# Tuning a minibinder against peptidyl-tRNA hydrolase

The target is peptidyl-tRNA hydrolase.

Target sequence: MHREVGPAFRVVRKMAASGAEPQVLVQYLVLRKDLSQAPFSWPAGALIAQACHAATAALHTYRDHPHTAAYLQELGRMRKVVLEAPDETTLKELAETLQQKNIDHMLWLEQPENITTCIALRPYPKEEVGQYLKKFRLFK

Starting binder: MSEEERELEEALARFRSGELSRAEAISALINAMAKAFERNYSSIEDFKSSPEMEFFKRILAEIKGVDPSDVDEDIDRLLYKHGLA

The two are predicted to dock like this:
């Protein structure tokens, strides 16, 4: 049995109760690139799981935030952007900056390695968080 | 001693000396487990119950500084993460 979320994936459209114009909401992630490289050499699936852990944790933690609710209201239209950090030190420095600036995020701690692997923000309009993320390139 | 066991003993020596981090040593462990599984087992259940798994548990326990009886969950997490379970 496969766990497919297919066309039965129901989009619940709420009437526009807010006066806000729909903004393009993006969930930004920052994933450690060094985990794919020697000496770690994690396979692609392990790295993808880290991003999924962080993203899921962020959506759950901030589920009551209006941006998160709006983002999840149309599940077929969710946008994620995955950026790369070169190492754990850089990732932790970003997490400290986001904390100081009150930007809602989750920093995923992976066990048993006891290392941080990925940051996920809750959904934001790009304009609200772009300045903190502009130095990170797309994960390749 | 198998090739996998020999590779792990070398990684463990480098961990003890401070040359490898905990995460790097665990990556060496994962690689050894994957090789052992591919070479010798057709089912993950047979691998998890094997005498060879007891060796891998002992290594992880040393890396974490815990008793080998306390690493079963960690072994499961590693096997899932790396696609062996």
């Amino acid at each position: 049995m496969h766990r497919e979320v297919g066309p039965a994936f129901r989009v619940v459209r709420k009437m526009a109760a807010s006066g806000a114009e729909p903004q393009v909401l993006v969930q930004y992630l920052v994933l450690r690139k060094d985990l794919s490289q020697a000496p770690f050499s994690w396979p692609a699936g392990a790295l993808i799981a880290q991003a999924c852990h962080a993203a899921t944790a962020a959506l759950h933690t901030y589920r009551d935030h209006p941006h998160t609710a709006a983002y999840l209201q149309e599940l077929g239209r969710m946008r994620k952007v995955v950026l790369e950090a070169p190492d754990e030190t850089t990732l932790k420095e970003l997490a400290e900056t986001l904390q100081q600036k009150n930007i809602d995020h989750m920093l995923w701690l992976e066990q048993p390695e006891n290392i941080t692997t990925c940051i996920a923000l809750r959904p934001y309009p790009k304009e609200e968080v772009g300045q903190y993320l502009k130095k990170f390139r797309l994960f390749k | 001693m198998s090739e996998e066991e020999r590779e792990l003993e070398e990684a463990l020596a480098r961990f003890r000396s401070g040359e490898l981090s905990r995460a790097e040593a665990i990556s060496a462990l994962i690689n050894a487990m994957a090789k052992a599984f591919e070479r010798n087992y057709s089912s993950i259940e047979d691998f998890k119950s094997s005498p060879e798994m007891e060796f891998f548990k002992r290594i992880l326990a040393e890396i974490k500084g815990v008793d080998p009886s306390d690493v079963d969950e960690d072994i499961d997490r590693l096997l899932y993460k790396h696609g062996l379970a």

Every structure here is a computer model, and every binding outcome is a prediction from those models, not a measurement.

## 1. Positions 23 and 77

With asparagine in place of Ala23 and histidine in place of Arg77, the binder is predicted to bind much less tightly than its parent, the best design so far. Asn23, in helix 2, keeps alanine's contacts with target Phe40, Glu113 and Ile115, but brings a polar amide to a partly greasy spot. His77, in helix 5, keeps the hydrogen bond to the backbone of target Gln111 but loses the packing against it. Either could be costly.

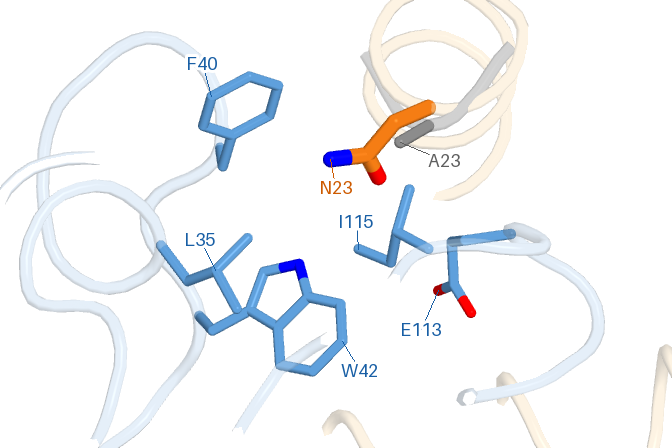
Asparagine (orange) in place of Ala23 (gray), with target residues including Phe40, Glu113 and Ile115 in blue. In every panel, a dashed line is a polar contact in that particular model; a bond that most other predictions lack is treated as absent in the text.

## 2. Positions 23 and 74

The mutant with leucine in place of Ala23 and alanine in place of Asp74 is expected to bind far worse. Both keep their target neighbors, but binder Arg22 and Ile26 lose hold of target Pro112. Since polar and greasy replacements both fare poorly at 23, size may be the issue, though neither is tested alone.

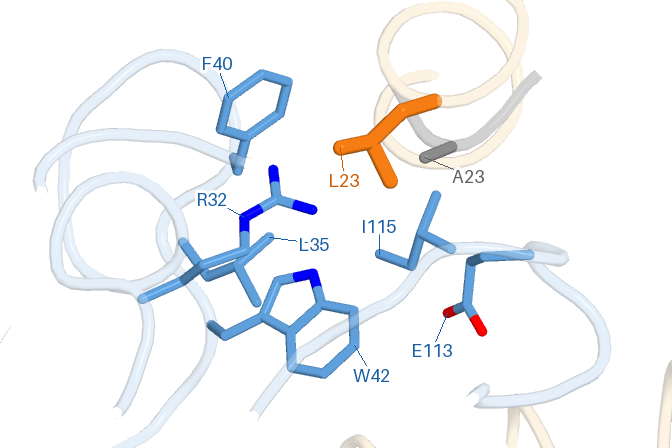
Leucine in place of Ala23, near target Phe40, Glu113 and Ile115.

## 3. Positions 24 and 82

Glutamine in place of Glu24 and phenylalanine in place of His82 are predicted to make the binder more potent. Gln24 still lies against target Pro39 and Phe40, and Phe82 against target Trp42 and Pro43. Shedding a charge and adding a more hydrophobic ring plausibly suit these nonpolar surfaces, even though binder Arg22 and Ile26 let go of target Pro112. This mutant becomes the parent.

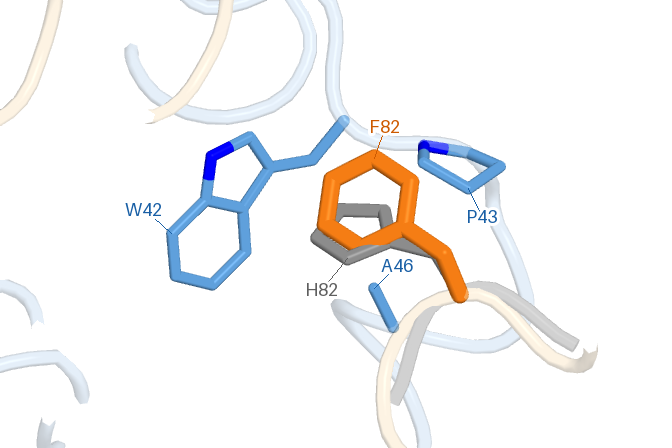
Phenylalanine in place of His82, beside target Trp42, Pro43 and Ala46.

## 4. Positions 26 and 82

For proline in place of Ile26 and glutamine in place of Phe82, the predicted verdict is much worse binding. Pro26 loses contact with target Glu113 and likely distorts helix 2, since proline has no backbone NH to donate. Gln82 leaves target Trp42 and only grazes Pro43.

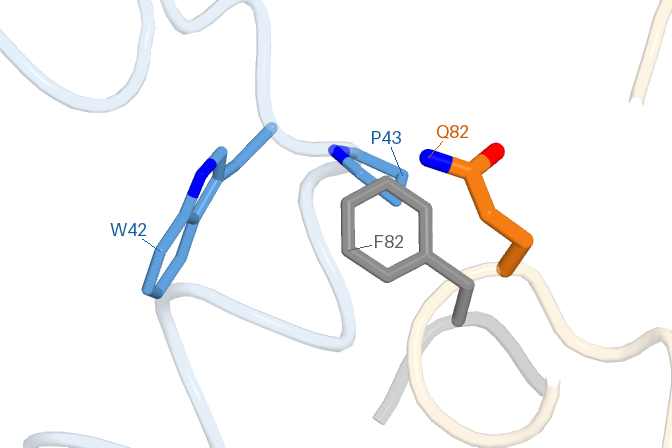
Glutamine in place of Phe82, with target Trp42 and Pro43.

## 5. Positions 23 and 81

Glycine in place of Ala23 and phenylalanine in place of Lys81 give a far weaker predicted binder. The model finds no reliable placement, so the new contacts are unknown. In the parent, Lys81 lies along target Trp42 and Ala46 and forms salt bridges with Glu110 and Glu113, which phenylalanine cannot do. Glycine also tends to loosen helices.

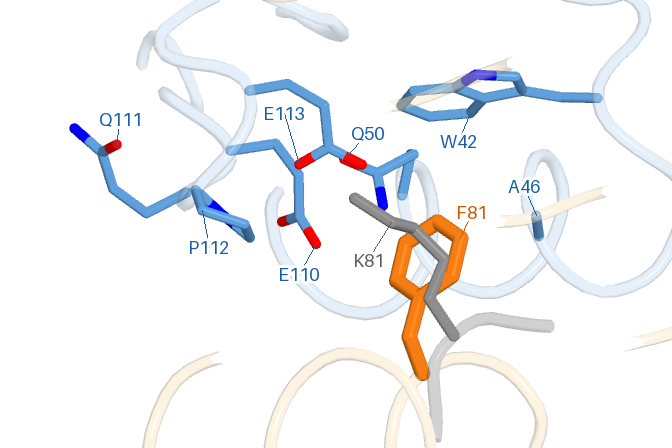
Phenylalanine in place of Lys81, among target residues including Trp42, Glu110 and Glu113.

## 6. Positions 24 and 64

Should the binder carry tyrosine in place of Gln24 and phenylalanine in place of Lys64, its affinity is expected to fall sharply. Tyr24 retains target Pro39 and Phe40, and Phe64, in helix 4, rests on target Pro112, which lysine only brushed. Binder Ala23 loses target Glu113, but the contacts hardly explain so large a drop.

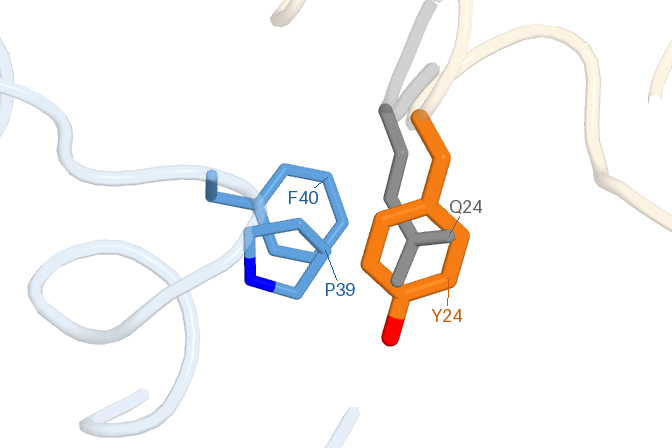
Tyrosine in place of Gln24, beside target Pro39 and Phe40.

## 7. Positions 23 and 74

With tyrosine in place of both Ala23 and Asp74, the mutant is predicted to bind much less tightly. No dependable complex emerges. The parent has compact side chains against target Glu113 and Ile115 (from 23) and Pro112 (from 74), so the rings may simply not fit.

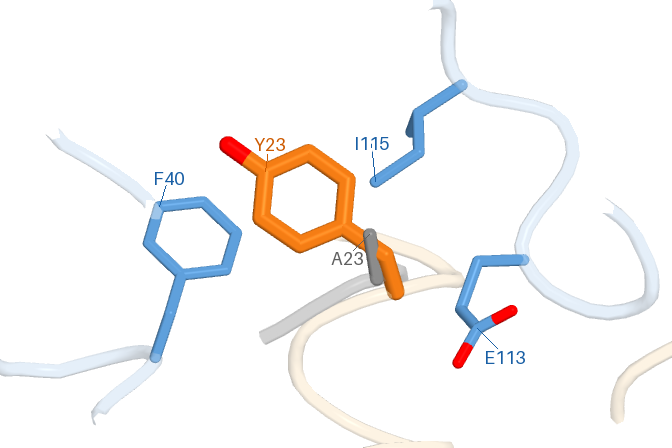
Tyrosine in place of Ala23, with target Phe40, Glu113 and Ile115.

## 8. Positions 26 and 78

The mutant with valine in place of Ile26 and phenylalanine in place of Leu78 is computed to bind far worse. The shorter Val26 hardly reaches target Glu113, while Phe78 spreads from target Pro112 onto Glu113. Binder Lys81 comes off target Trp42 and Ala46, perhaps displaced by the nearby ring.

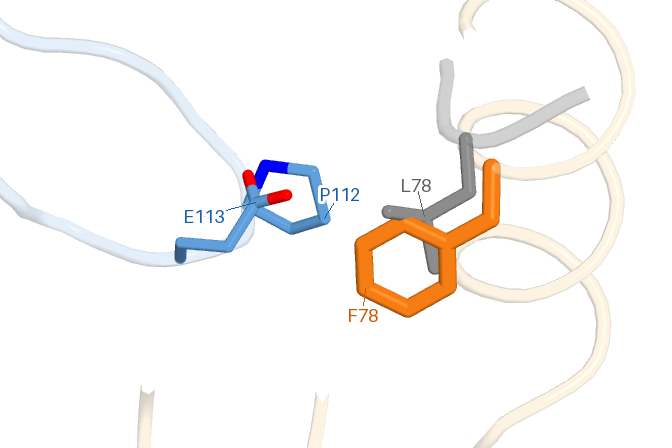
Phenylalanine in place of Leu78, against target Pro112 and Glu113.

## 9. Positions 24 and 81

Methionine in place of Gln24 and glutamate in place of Lys81 are expected to leave the binder far less potent. Met24 keeps target Pro39 and Phe40. Glu81 hydrogen bonds to target His53, but the salt bridges vanish, its negative charge sits near target Glu110, and the binder shifts. Charge reversal is the likelier culprit.

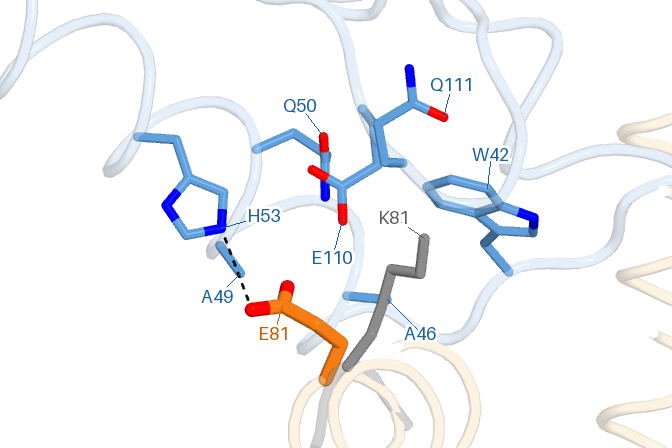
Glutamate in place of Lys81, with target residues including His53 and Glu110.

## 10. Positions 77 and 82

For serine in place of Arg77 and histidine in place of Phe82, the computed verdict is worse binding. Ser77 gives up target Gln111 and just skims Pro112. His82 still meets target Trp42 and Pro43, with a more polar ring. That fits a preference for phenylalanine, though losing arginine could also account for it.

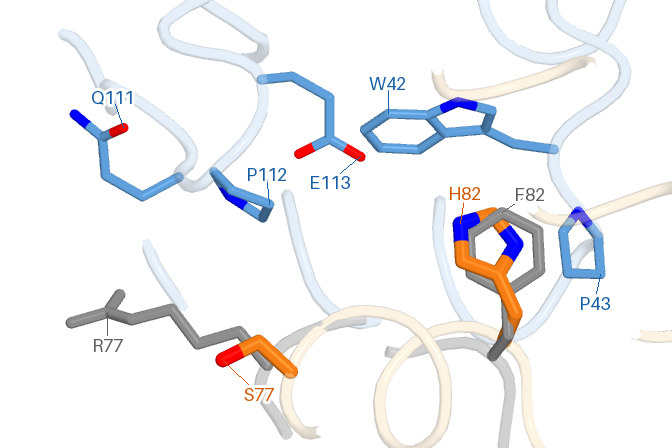
Histidine in place of Phe82 and serine in place of Arg77, with target Trp42, Pro43, Gln111 and Pro112.

## 11. Positions 31 and 47

Arginine in place of Asn31 and leucine in place of Phe47 give a binder predicted to be about as strong as the parent. Asn31, in helix 2, only brushed target Phe40 and Ser41, whereas Arg31 hydrogen bonds to the backbone of Pro39 and Phe40. Position 47, in helix 3, has no lasting target contact either way. The parent stays.

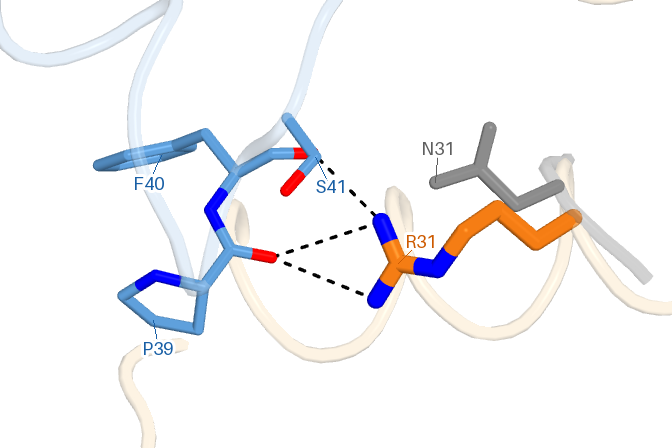
Arginine in place of Asn31, near target Pro39, Phe40 and Ser41.

## 12. Positions 64 and 74

Should the binder carry arginine in place of Lys64 and valine in place of Asp74, its predicted affinity drops steeply. Their contacts with target Pro112 look unchanged, but binder Arg77 loses its packing with target Gln111, and Lys81 with Trp42 and Ala46. Valine, a poor helix former, may unsettle helix 5.

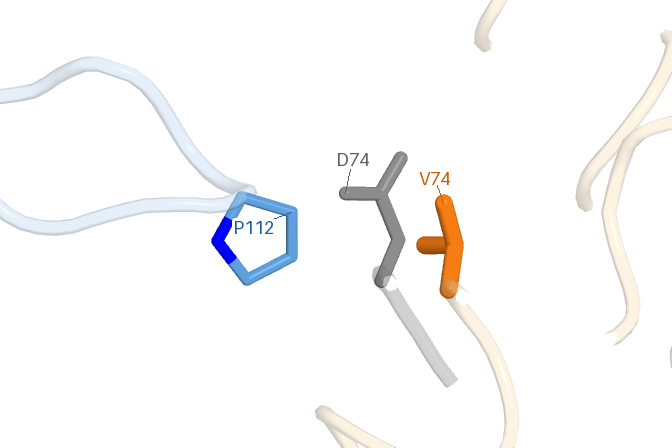
Valine in place of Asp74, beside target Pro112.

## 13. Positions 26 and 77

With arginine in place of Ile26 and leucine in place of Arg77, the mutant is expected to bind much less tightly. Arg26 might seem a natural partner for target Glu113, but the model cannot settle on an arrangement. Losing isoleucine's packing there, or Arg77's against target Gln111, could be responsible.

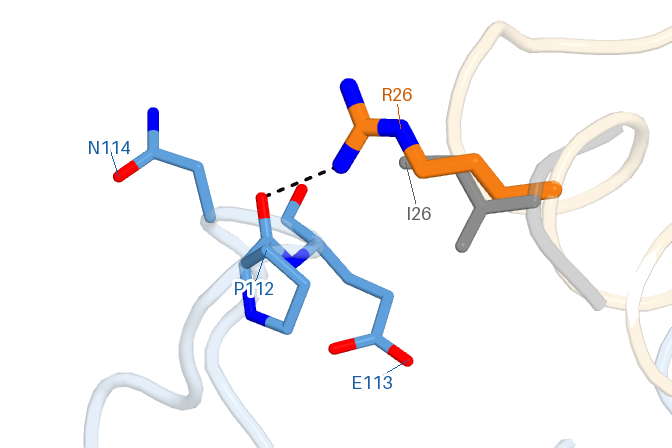
Arginine in place of Ile26, with target Pro112, Glu113 and Asn114.

## 14. Positions 24 and 74

The mutant with asparagine in place of Gln24 and glutamate in place of Asp74 is predicted to bind far worse. Each substitution changes length by just one carbon, next to target Pro39 and Phe40 or next to Pro112. The modeled placement is too uncertain to show why that matters.

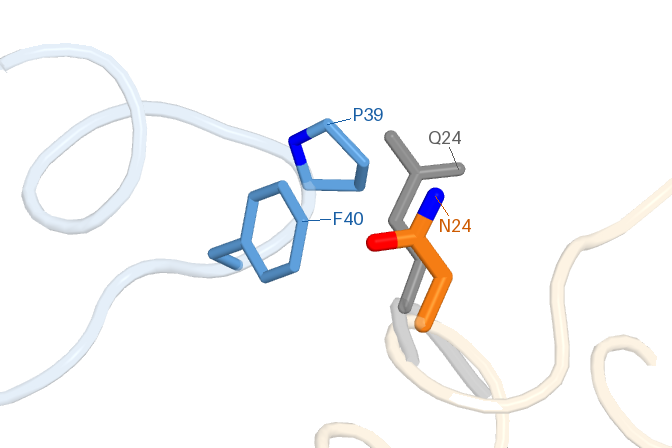
Asparagine in place of Gln24, with target Pro39 and Phe40.

## 15. Positions 31 and 64

Arginine in place of Asn31 and leucine in place of Lys64 are expected to make the binder more potent. Arg31 again hydrogen bonds to the backbone of target Pro39 and Phe40, while Leu64, like lysine, only grazes target Pro112. Mutant 11 made the same bonds without gaining, so either Leu64 helps here or Leu47 canceled a benefit there. Both substitutions pass into the new parent.

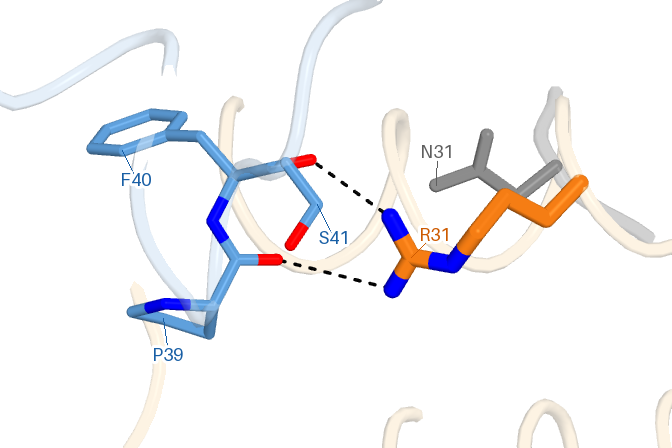
Arginine in place of Asn31, by the target loop of Pro39, Phe40 and Ser41.

## 16. Positions 31 and 64

For tyrosine in place of Arg31 and glutamate in place of Leu64, the predicted verdict is worse binding. Tyr31 loses the backbone bonds and makes no lasting target contact, and Glu64 stays at the fringe of target Pro112. Binder Arg22 and Ile26 regain Pro112, apparently without making up the difference.

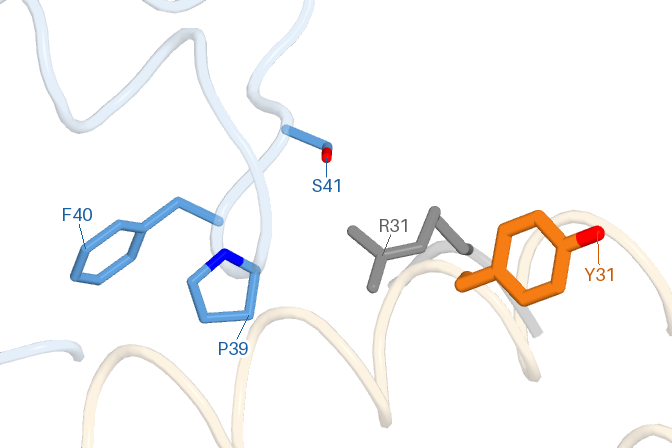
Tyrosine in place of Arg31, with target Pro39, Phe40 and Ser41.

## 17. Positions 31 and 77

Isoleucine in place of Arg31 and phenylalanine in place of Arg77 give a far weaker predicted binder. Ile31 has no side-chain hydrogen bond donor and merely brushes target Ser41. Phe77 still leans on target Gln111. Removing these positive charges may also weaken attraction to the target's nearby glutamates.

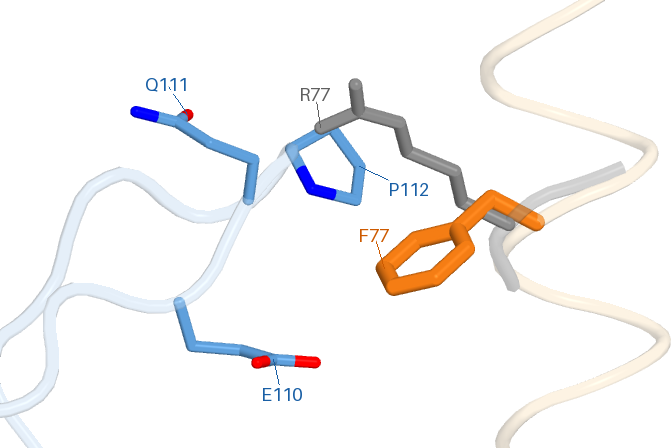
Phenylalanine in place of Arg77, with target Glu110, Gln111 and Pro112.

## 18. Positions 26 and 78

Should the binder carry glutamate in place of Ile26 and phenylalanine in place of Leu78, its affinity is expected to plunge. Glu26 presses a like charge against target Glu113. Phe78 again covers target Pro112 and Glu113, and binder Lys81 again loses target Trp42, as in mutant 8, which casts suspicion on the ring too.

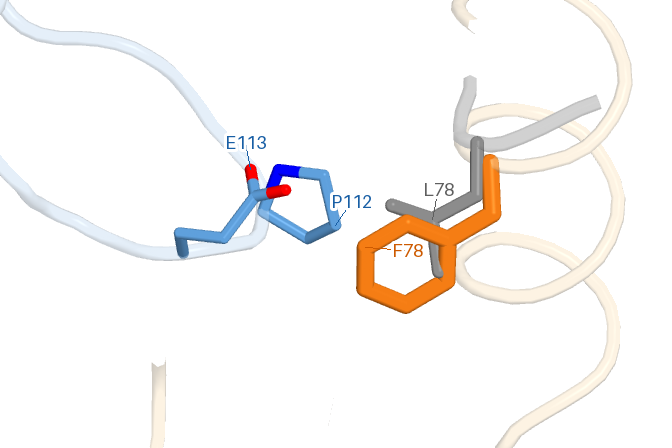
Phenylalanine in place of Leu78, next to target Pro112 and Glu113.

## 19. Positions 8 and 70

With alanine in place of Leu8 and glutamate in place of Asp70, the mutant is predicted to bind more tightly. Neither position, in helices 1 and 5 respectively, makes lasting target contact before or after, so contacts don't explain the gain. Glutamate favors helices more than aspartate does, which might help. Both substitutions are kept.

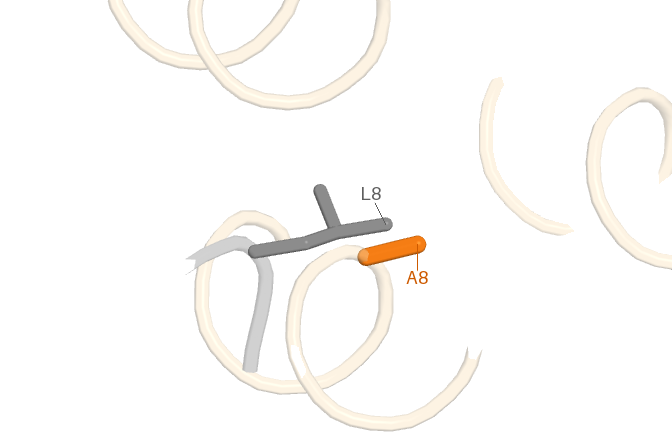
Alanine in place of Leu8, with no target residue close enough to show.

## What this target wants

Mutant 19 is the best design overall, predicted to bind far better than the start through a confidently modeled interface. It carries Ala8, Gln24, Arg31, Leu64, Glu70 and Phe82.

Final binder: MSEEEREAEEALARFRSGELSRAQAISALIRAMAKAFERNYSSIEDFKSSPEMEFFKRILAEILGVDPSEVDEDIDRLLYKFGLA

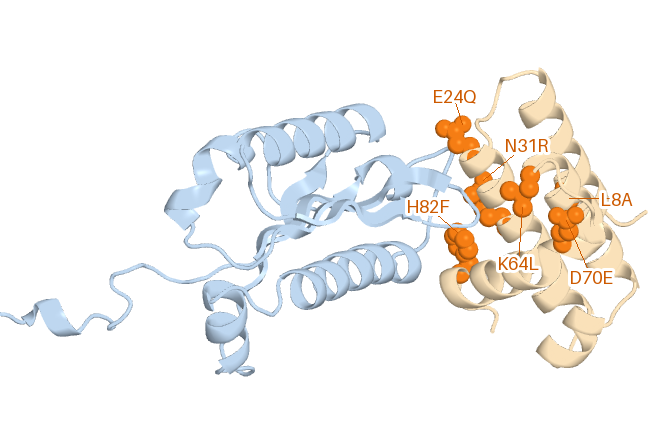
The final complex, with the target pale blue, the binder pale orange and side chains that differ from the start as orange spheres.

Binder helices 2 and 5 carry the interface. Substitutions always come in pairs here, so each preference is an inference.

On helix 2, the predictions favor a small alanine at 23 against target Glu113 and Ile115, neutral glutamine at 24 over Pro39 and Phe40, and isoleucine at 26 against Glu113. They also favor arginine at 31, donating hydrogen bonds to the target's loop backbone. Binder Ser27, never varied, hydrogen bonds to target Trp42.

On helix 5, they favor aspartate at 74 and leucine at 78 around target Pro112, and arginine at 77 against Gln111. Position 81 seems to need lysine's positive charge for target Glu110 and Glu113, and 82 a hydrophobic ring over Trp42, Pro43 and Ala46.

The predictions argue against extra bulk at 23 or 78, negative charge at 26 or 81, proline or glycine in helix 2, and even conservative-looking swaps at 74.